# A nanobody at the surface of a histidine phosphatase family protein

The starting design was a 123-residue nanobody (VHH) lying across helices and loops of its target, a histidine phosphatase family protein from Actinomycetes. Every structure and effect described here was computed by a prediction model, and none was measured.

Target: MVIRHAEKPEGKHDKPYGITADGEVDKESLTVTGWQRAGALAELFDPVQGQIRAGLRTPDRIYASTPDKATMGKEGSNSLRPVETVTPLAQKLGKPVDQSFGHGQEAALAKAVTAQHGTTLISWQHGRIPAIAEALGVVRPAVPRKWADNRFDEVWVFTREGNTWRFSQVPQLVLAGDVPAPIT

Starting nanobody: EVQLLESGGGEVQPGGSLRLSCAASGFTFRTYPMSWYRQAPGKQREWVSTIQLAGLAFYAESVKGRFTISRDNAKNTLYLQMSSLRAEDTAVYYCAKNKKGYFGPDENDPDYWGQGTLVTVKP

Backbone model:
Amino acid sequence: MVIRHAEKPEGKHDKPYGITADGEVDKESLTVTGWQRAGALAELFDPVQGQIRAGLRTPDRIYASTPDKATMGKEGSNSLRPVETVTPLAQKLGKPVDQSFGHGQEAALAKAVTAQHGTTLISWQHGRIPAIAEALGVVRPAVPRKWADNRFDEVWVFTREGNTWRFSQVPQLVLAGDVPAPIT
Amino acid sequence: EVQLLESGGGEVQPGGSLRLSCAASGFTFRTYPMSWYRQAPGKQREWVSTIQLAGLAFYAESVKGRFTISRDNAKNTLYLQMSSLRAEDTAVYYCAKNKKGYFGPDENDPDYWGQGTLVTVKP
Repeated sequence: MVIRHAEKPEGKHDKPYGITADGEVDKESLTVTGWQRAGALAELFDPVQGQIRAGLRTPDRIYASTPDKATMGKEGSNSLRPVETVTPLAQKLGKPVDQSFGHGQEAALAKAVTAQHGTTLISWQHGRIPAIAEALGVVRPAVPRKWADNRFDEVWVFTREGNTWRFSQVPQLVLAGDVPAPIT
Repeated sequence: EVQLLESGGGEVQPGGSLRLSCAASGFTFRTYPMSWYRQAPGKQREWVSTIQLAGLAFYAESVKGRFTISRDNAKNTLYLQMSSLRAEDTAVYYCAKNKKGYFGPDENDPDYWGQGTLVTVKP
């Protein structure tokens, strides 16, 4: 399962600012809305009551893109948003977040994940999520070429079927303004 | 050059409290998991606690509920708040920088260590 990191600052005076878990302003952290989503994802992927939403599973492992400019070139990121997005869920599950891979290392990430059994959740930058899908190999139906810039509210699900992957989308629907429509 | 400078050690009565600090430099502190280890006299160094980038923390069973790890990324400082101290907590405590990337509870592999700070809990 692959998600985009939650809501980020838009850099405008009237836009929400990024904030750390401790309440300090930080442009590399989630907005308040982003933290609301991160908290809600803990219930979506590990519900206290009832069944997990159809098409989702509670993850056995959690990955988030590592913030590392020195290894990843200029397109690497100091952003904490990928790990922040999944930290409430990881804390609820008692599981660490694996940050061995970051921006530009999608092929290595896919190799490590596909060598494992069970369900993996990946929190990533939207511009690079299609590269993760490509690195899986044969995926059906076709994956959208881009993760739309305004979408934070989708889950891309890849299920292994022999030597190929089945692709589906499950809407998060955890915040007001979330939509059921898939990314196209 | 990576530097880790521990402070805050000392003598304390059983049931007392201490706060250890670790001033970090020579690397991008906010992007690395950080750990505390300790070494009692005549024993091997043992893992105490690790904190991940967004504040997710893990503890050795022997210190759960008594110790709290924290970090201040603006000050490049790692903390260990110790409470309900016991004689068996007497050790040299080390700040450690974990390698960038993967951290699991069973896969701590620090690449740099501080000089240590002595904590003595009187019998």

Residues are numbered sequentially along each chain, with no antibody numbering scheme. Much of the interface came from the binder's second binding loop, CDR2, through Gln52, Leu53, Ala54, Leu56 and Phe58. CDR1 added Arg30 and Thr31, while CDR3 reached the target with Lys100 and Tyr102. Each candidate was built on the best design so far, called the baseline, and compared with it.

## CDR2 and its flanking loops

The first candidate combined Q52D and A54N in CDR2. Gln52 had rested against target Pro96 and hydrogen-bonded to the backbone of target Val97, while Ala54 lay against target Glu84 and Thr87.

Predicted affinity decreased. Asn54 made a hydrogen bond to target Thr87, but Asp52 only grazed target Gln99, and binder Arg30 lost its contacts. Aspartate is shorter than glutamine and has no side-chain hydrogen bond donor, which may explain the loss, though neither swap was tested alone.

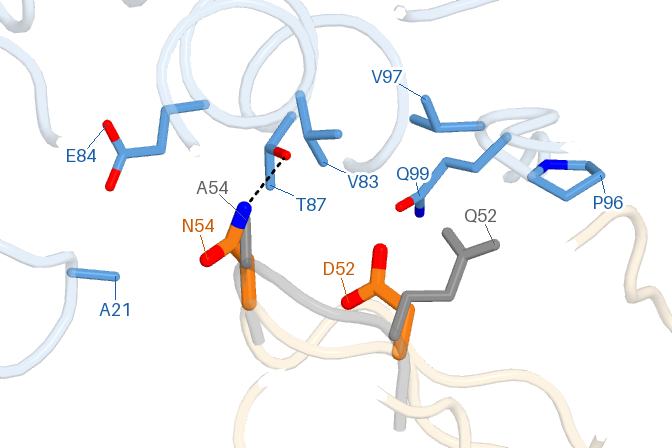
Q52D and A54N, with old side chains in gray, new ones in orange, and target residues including Thr87, Pro96 and Val97 in blue. In every panel, a dashed line is a polar contact in that particular model; the discussion ignores those that don't recur across predictions.

In CDR3, G101N and P105E replaced a glycine that brushed target Gln99 and Ser100 and a proline with no stable partner. The pair was predicted to bind more weakly. Asn101 hydrogen-bonded to target Ser100, but the binder lost the salt bridge from Arg30 to target Asp26, and Lys100 moved its hydrogen bond from target Pro67 to Thr66. These shifts may have cost more than the new contacts supplied.

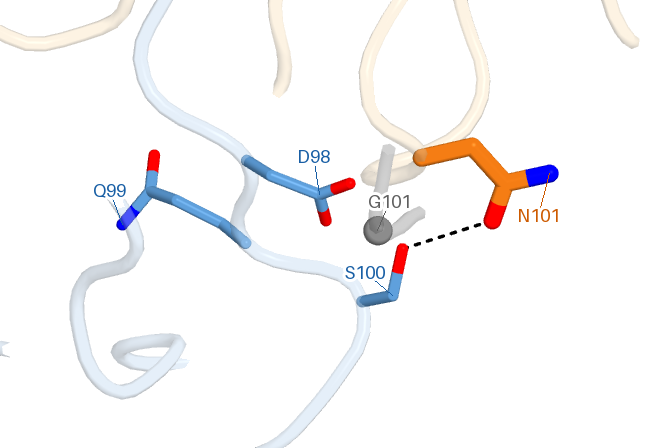
G101N beside target Asp98, Gln99 and Ser100.

F58Y added a hydroxyl to the CDR2 ring that lay against target Lys95 and Pro96. The result was a predicted loss. The nanobody could no longer be placed reliably, so the reason is uncertain, but the site may not accommodate a polar tip on the ring.

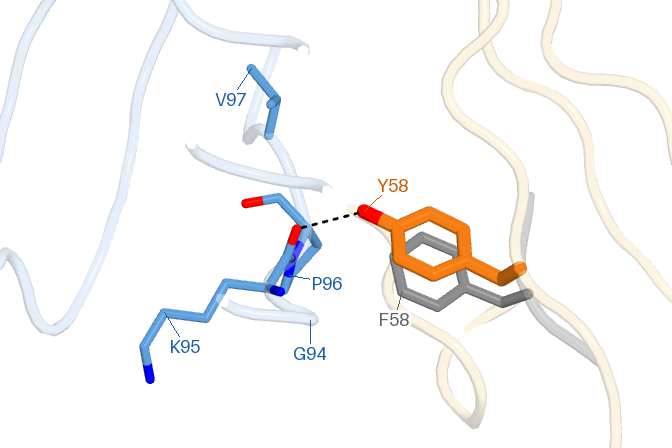
F58Y near target Gly94, Lys95 and Pro96.

T31V and L53F changed two residues that touched target Pro67, with Leu53 also reaching target Leu80. Predicted affinity fell sharply. No dependable arrangement of the complex emerged. The rigid phenyl ring may have been too bulky, although removing the threonine hydroxyl could also have mattered.

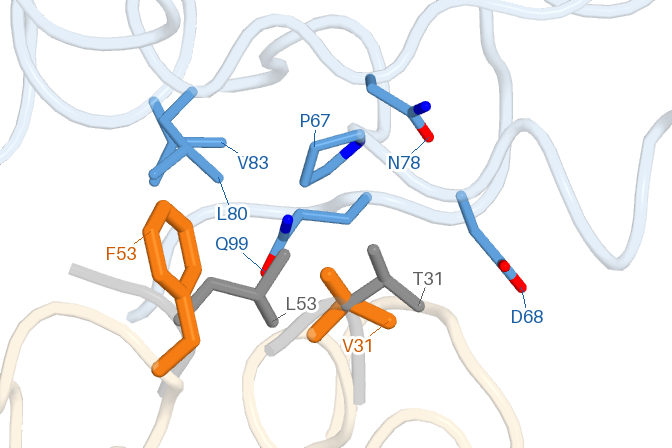
T31V and L53F around target Pro67 and Leu80.

L56M altered the CDR2 leucine seated on the target's helical Ala90 and Gln91. This single swap brought a large predicted loss and left the binding geometry unresolved. Both side chains are hydrophobic, so leucine's branched shape probably fitted better than the longer, more flexible methionine.

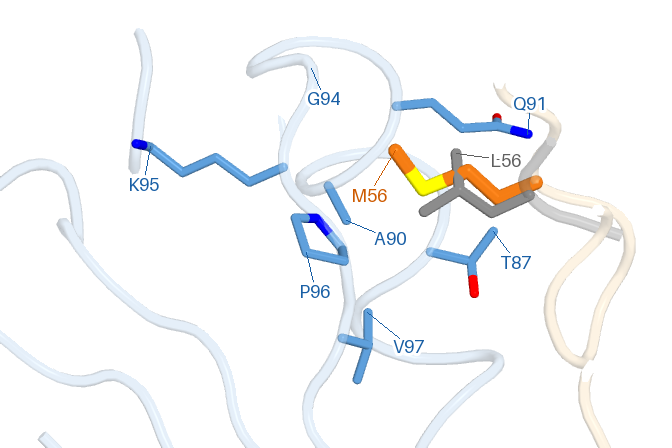
L56M beside target Thr87, Ala90 and Gln91.

## CDR1 and CDR3

With the starting design still the baseline, P33F replaced a CDR1 proline that had no lasting contact with the target. The candidate was predicted to bind more tightly and became the baseline. Phe33 and Leu53 both now pressed against target Gln99, although Tyr102 left target Asp98. The ring plausibly filled unused space beside the glutamine.

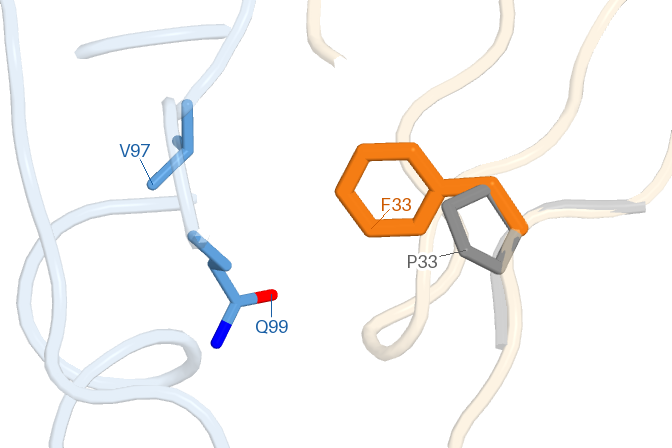
P33F near target Val97 and Gln99.

Next came Y102T and G104S in CDR3, where Tyr102 now only skimmed target Ser100 and Gly104 lightly touched target Pro96. Predicted affinity increased, and both swaps were kept. Thr102 remained at the fringe of target Ser100 and Ser104 had no consistent partner, so the contacts did not explain the gain.

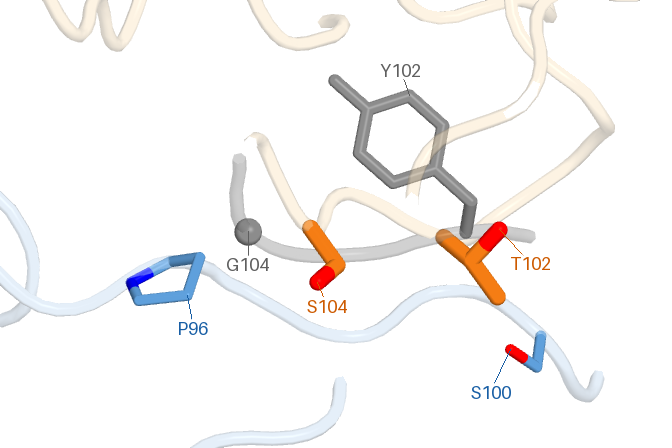
Y102T and G104S with target Pro96 and Ser100.

R30I was paired with T102S. Arg30 had formed a salt bridge with target Asp26, hydrogen-bonded to the backbone of target Asn78 and leaned on target Leu80, while Thr102 grazed target Ser100.

A predicted loss followed. Ile30 retained only the Leu80 contact, Ser102 still grazed the same serine, and binder Phe33 and Leu53 lost packing. Isoleucine cannot reproduce arginine's polar interactions, which is a plausible cause, but the swap at 102 may have contributed.

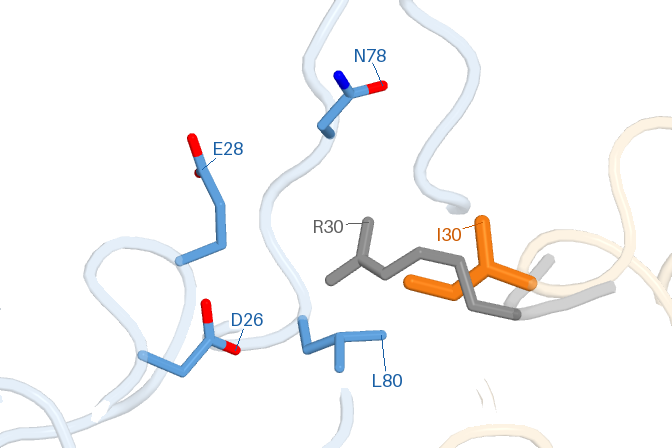
R30I among target Asp26, Asn78 and Leu80.

## The Glu84 helix and the Gln99 loop of the target

A54V and P105D changed an alanine lying against target Val83, Glu84 and Thr87, and a CDR3 proline without a regular contact. Together they gave a predicted gain and entered the baseline. Val54 touched target Val83 and Glu84, Leu56 picked up target Thr87, and Arg30 eased away from target Leu80. Asp105 found no stable partner. Either altered helix packing or an indirect effect on CDR3 could have been responsible.

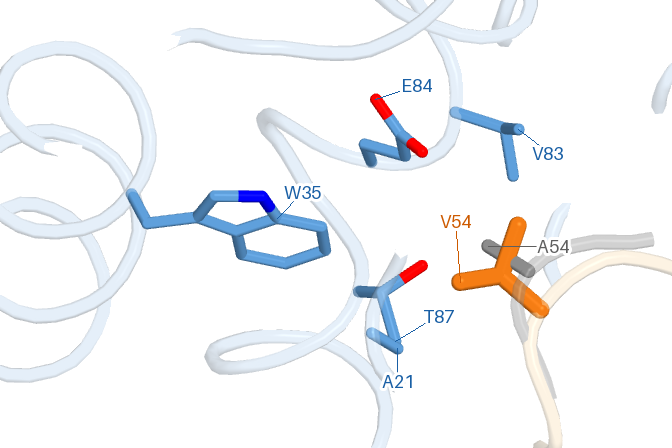
A54V against target Val83, Glu84 and Thr87.

G101Y placed a ring on the CDR3 glycine, whose backbone now hydrogen-bonded to that of target Gln99. The candidate was predicted to bind far more weakly. Tyr101 kept that bond, added another to target Asp68, and touched target Thr66, Gln99 and Ser100. However, Lys100 lost target Thr66 and Leu56 lost target Thr87. The ring may have won its contacts by displacing its neighbors or straining the loop.

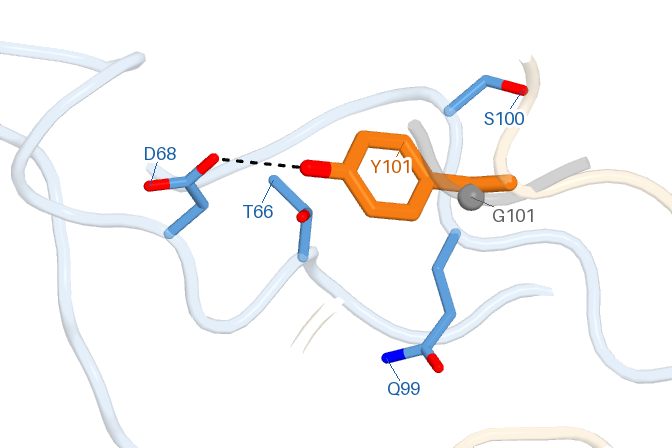
G101Y among target Thr66, Asp68, Gln99 and Ser100.

R30N and L53A shortened two side chains. Arg30 by now only brushed target Asn78 and Leu80, whereas Leu53 sat against target Pro67 and Gln99. Predicted affinity dropped steeply. Neither replacement held a contact, and the missing leucine packing seems the likelier cause, though the two effects were not separated.

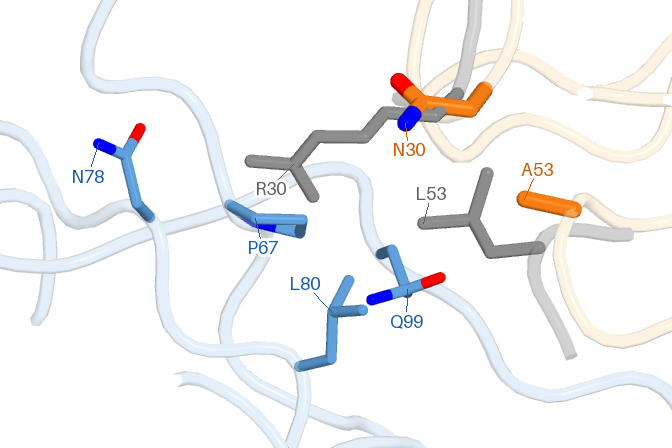
R30N and L53A with target Pro67, Asn78, Leu80 and Gln99.

G101H and S104G replaced the glycine bonded to the backbone of target Gln99 and a serine with no firm contact. The predicted loss was large. His101 touched target Ser100, but the backbone bond vanished and Lys100 again lost target Thr66. Asparagine, tyrosine and histidine at 101 had all accompanied losses, suggesting a need for glycine's small size or flexibility, although only tyrosine was tested alone.

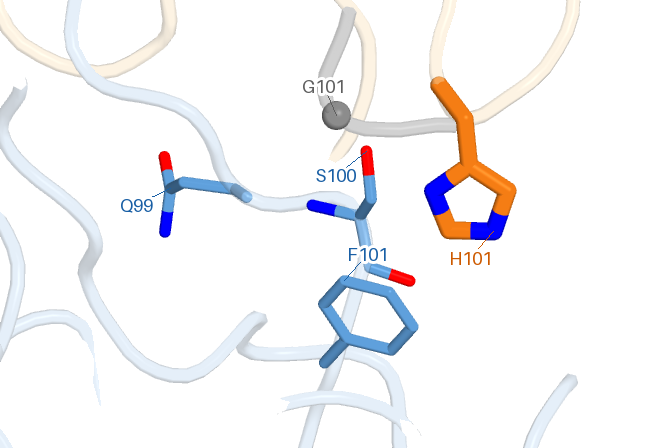
G101H beside target Gln99, Ser100 and Phe101.

R30L and V54Y changed the arginine skirting target Asn78 and Leu80 and the valine on target Val83 and Glu84. Predicted affinity decreased greatly. The complex was too uncertain for contacts to be read, but tyrosine may have been too large for a site that accepted alanine and valine.

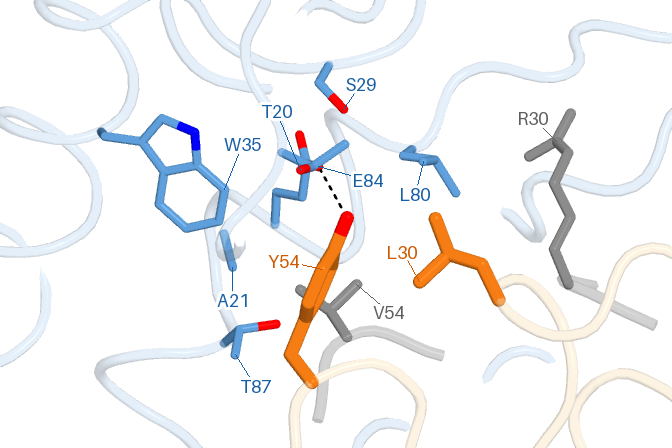
R30L and V54Y near target Trp35, Leu80, Glu84 and Thr87.

Q52W and F58Q altered the CDR2 residues flanking target Pro96. Gln52 also bonded to the backbone of target Val97, and Phe58 also touched target Lys95. Much weaker binding was predicted, with no trustworthy placement of the nanobody. The swaps probably disrupted both the hydrogen bond and the ring packing, though their shares are unknown.

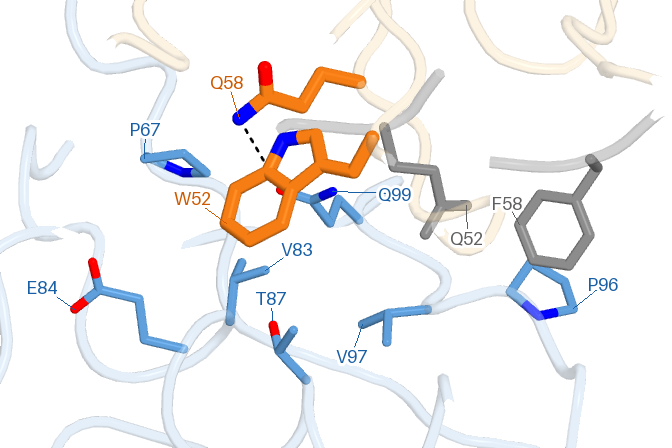
Q52W and F58Q around target Pro96, Val97 and Gln99.

T102Y restored the original tyrosine where threonine had lightly touched target Ser100. It produced a large predicted loss. Tyr102 packed against that serine, but Lys100 lost target Thr66, suggesting that bulk here disturbed CDR3. This single swap showed that threonine mattered to the predicted affinity of this baseline despite its slight contact.

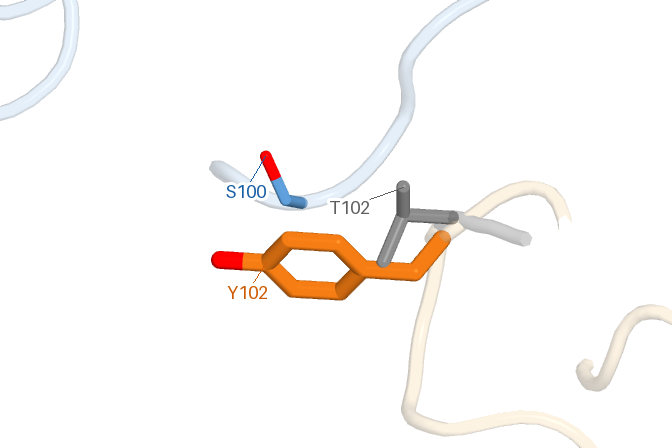
T102Y beside target Ser100.

V54A returned alanine to the position facing target Val83 and Glu84. Predicted affinity was essentially unchanged, and the baseline kept valine. Ala54 regained target Thr87 as Leu56 gave it up, apparently an even trade. This pointed to P105D as the likelier source of the earlier paired gain, although no direct contact explained it.

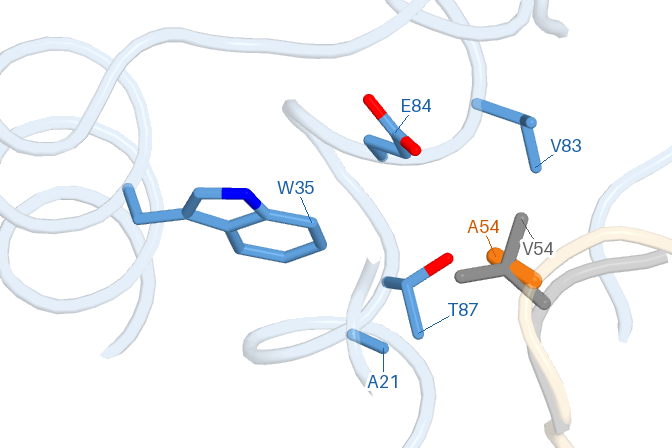
V54A against target Val83, Glu84 and Thr87.

## The whole interface

The best design carried P33F, A54V, Y102T, G104S and P105D. It had a confidently modelled interface and was predicted to bind far more tightly than the start.

Final nanobody: EVQLLESGGGEVQPGGSLRLSCAASGFTFRTYFMSWYRQAPGKQREWVSTIQLVGLAFYAESVKGRFTISRDNAKNTLYLQMSSLRAEDTAVYYCAKNKKGTFSDDENDPDYWGQGTLVTVKP

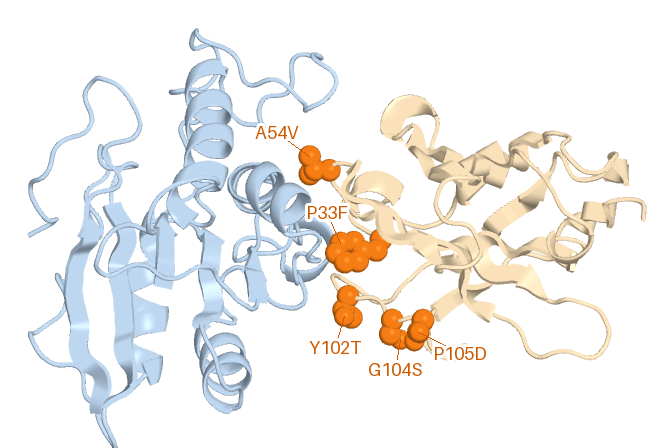
The final complex, with the target in pale blue, the binder in pale orange and the side chains that differ from the start as orange spheres.

The predictions favored a closely fitted CDR2. Glutamine at 52 bonded to the backbone of target Val97, and phenylalanine at 58 covered target Lys95 and Pro96. Leucine at 53 met target Pro67 and Gln99, while leucine at 56 and either alanine or valine at 54 lay along the target's helical surface. CDR1 benefited from phenylalanine at 33, and every candidate that replaced Arg30 lost predicted affinity, always alongside another swap.

In CDR3, the predictions favored glycine at 101 against the backbone of target Gln99, threonine at 102 and possibly aspartate at 105, with Lys100 resting on target Thr66 and Asp68 and Phe103 on target Pro96. They argued against bulky rings at binder positions 101 and 102, less directly against rings at 52 to 54, and against even the mild swaps L56M and F58Y. Added contacts were a poor guide to predicted affinity when they came at the expense of this fit.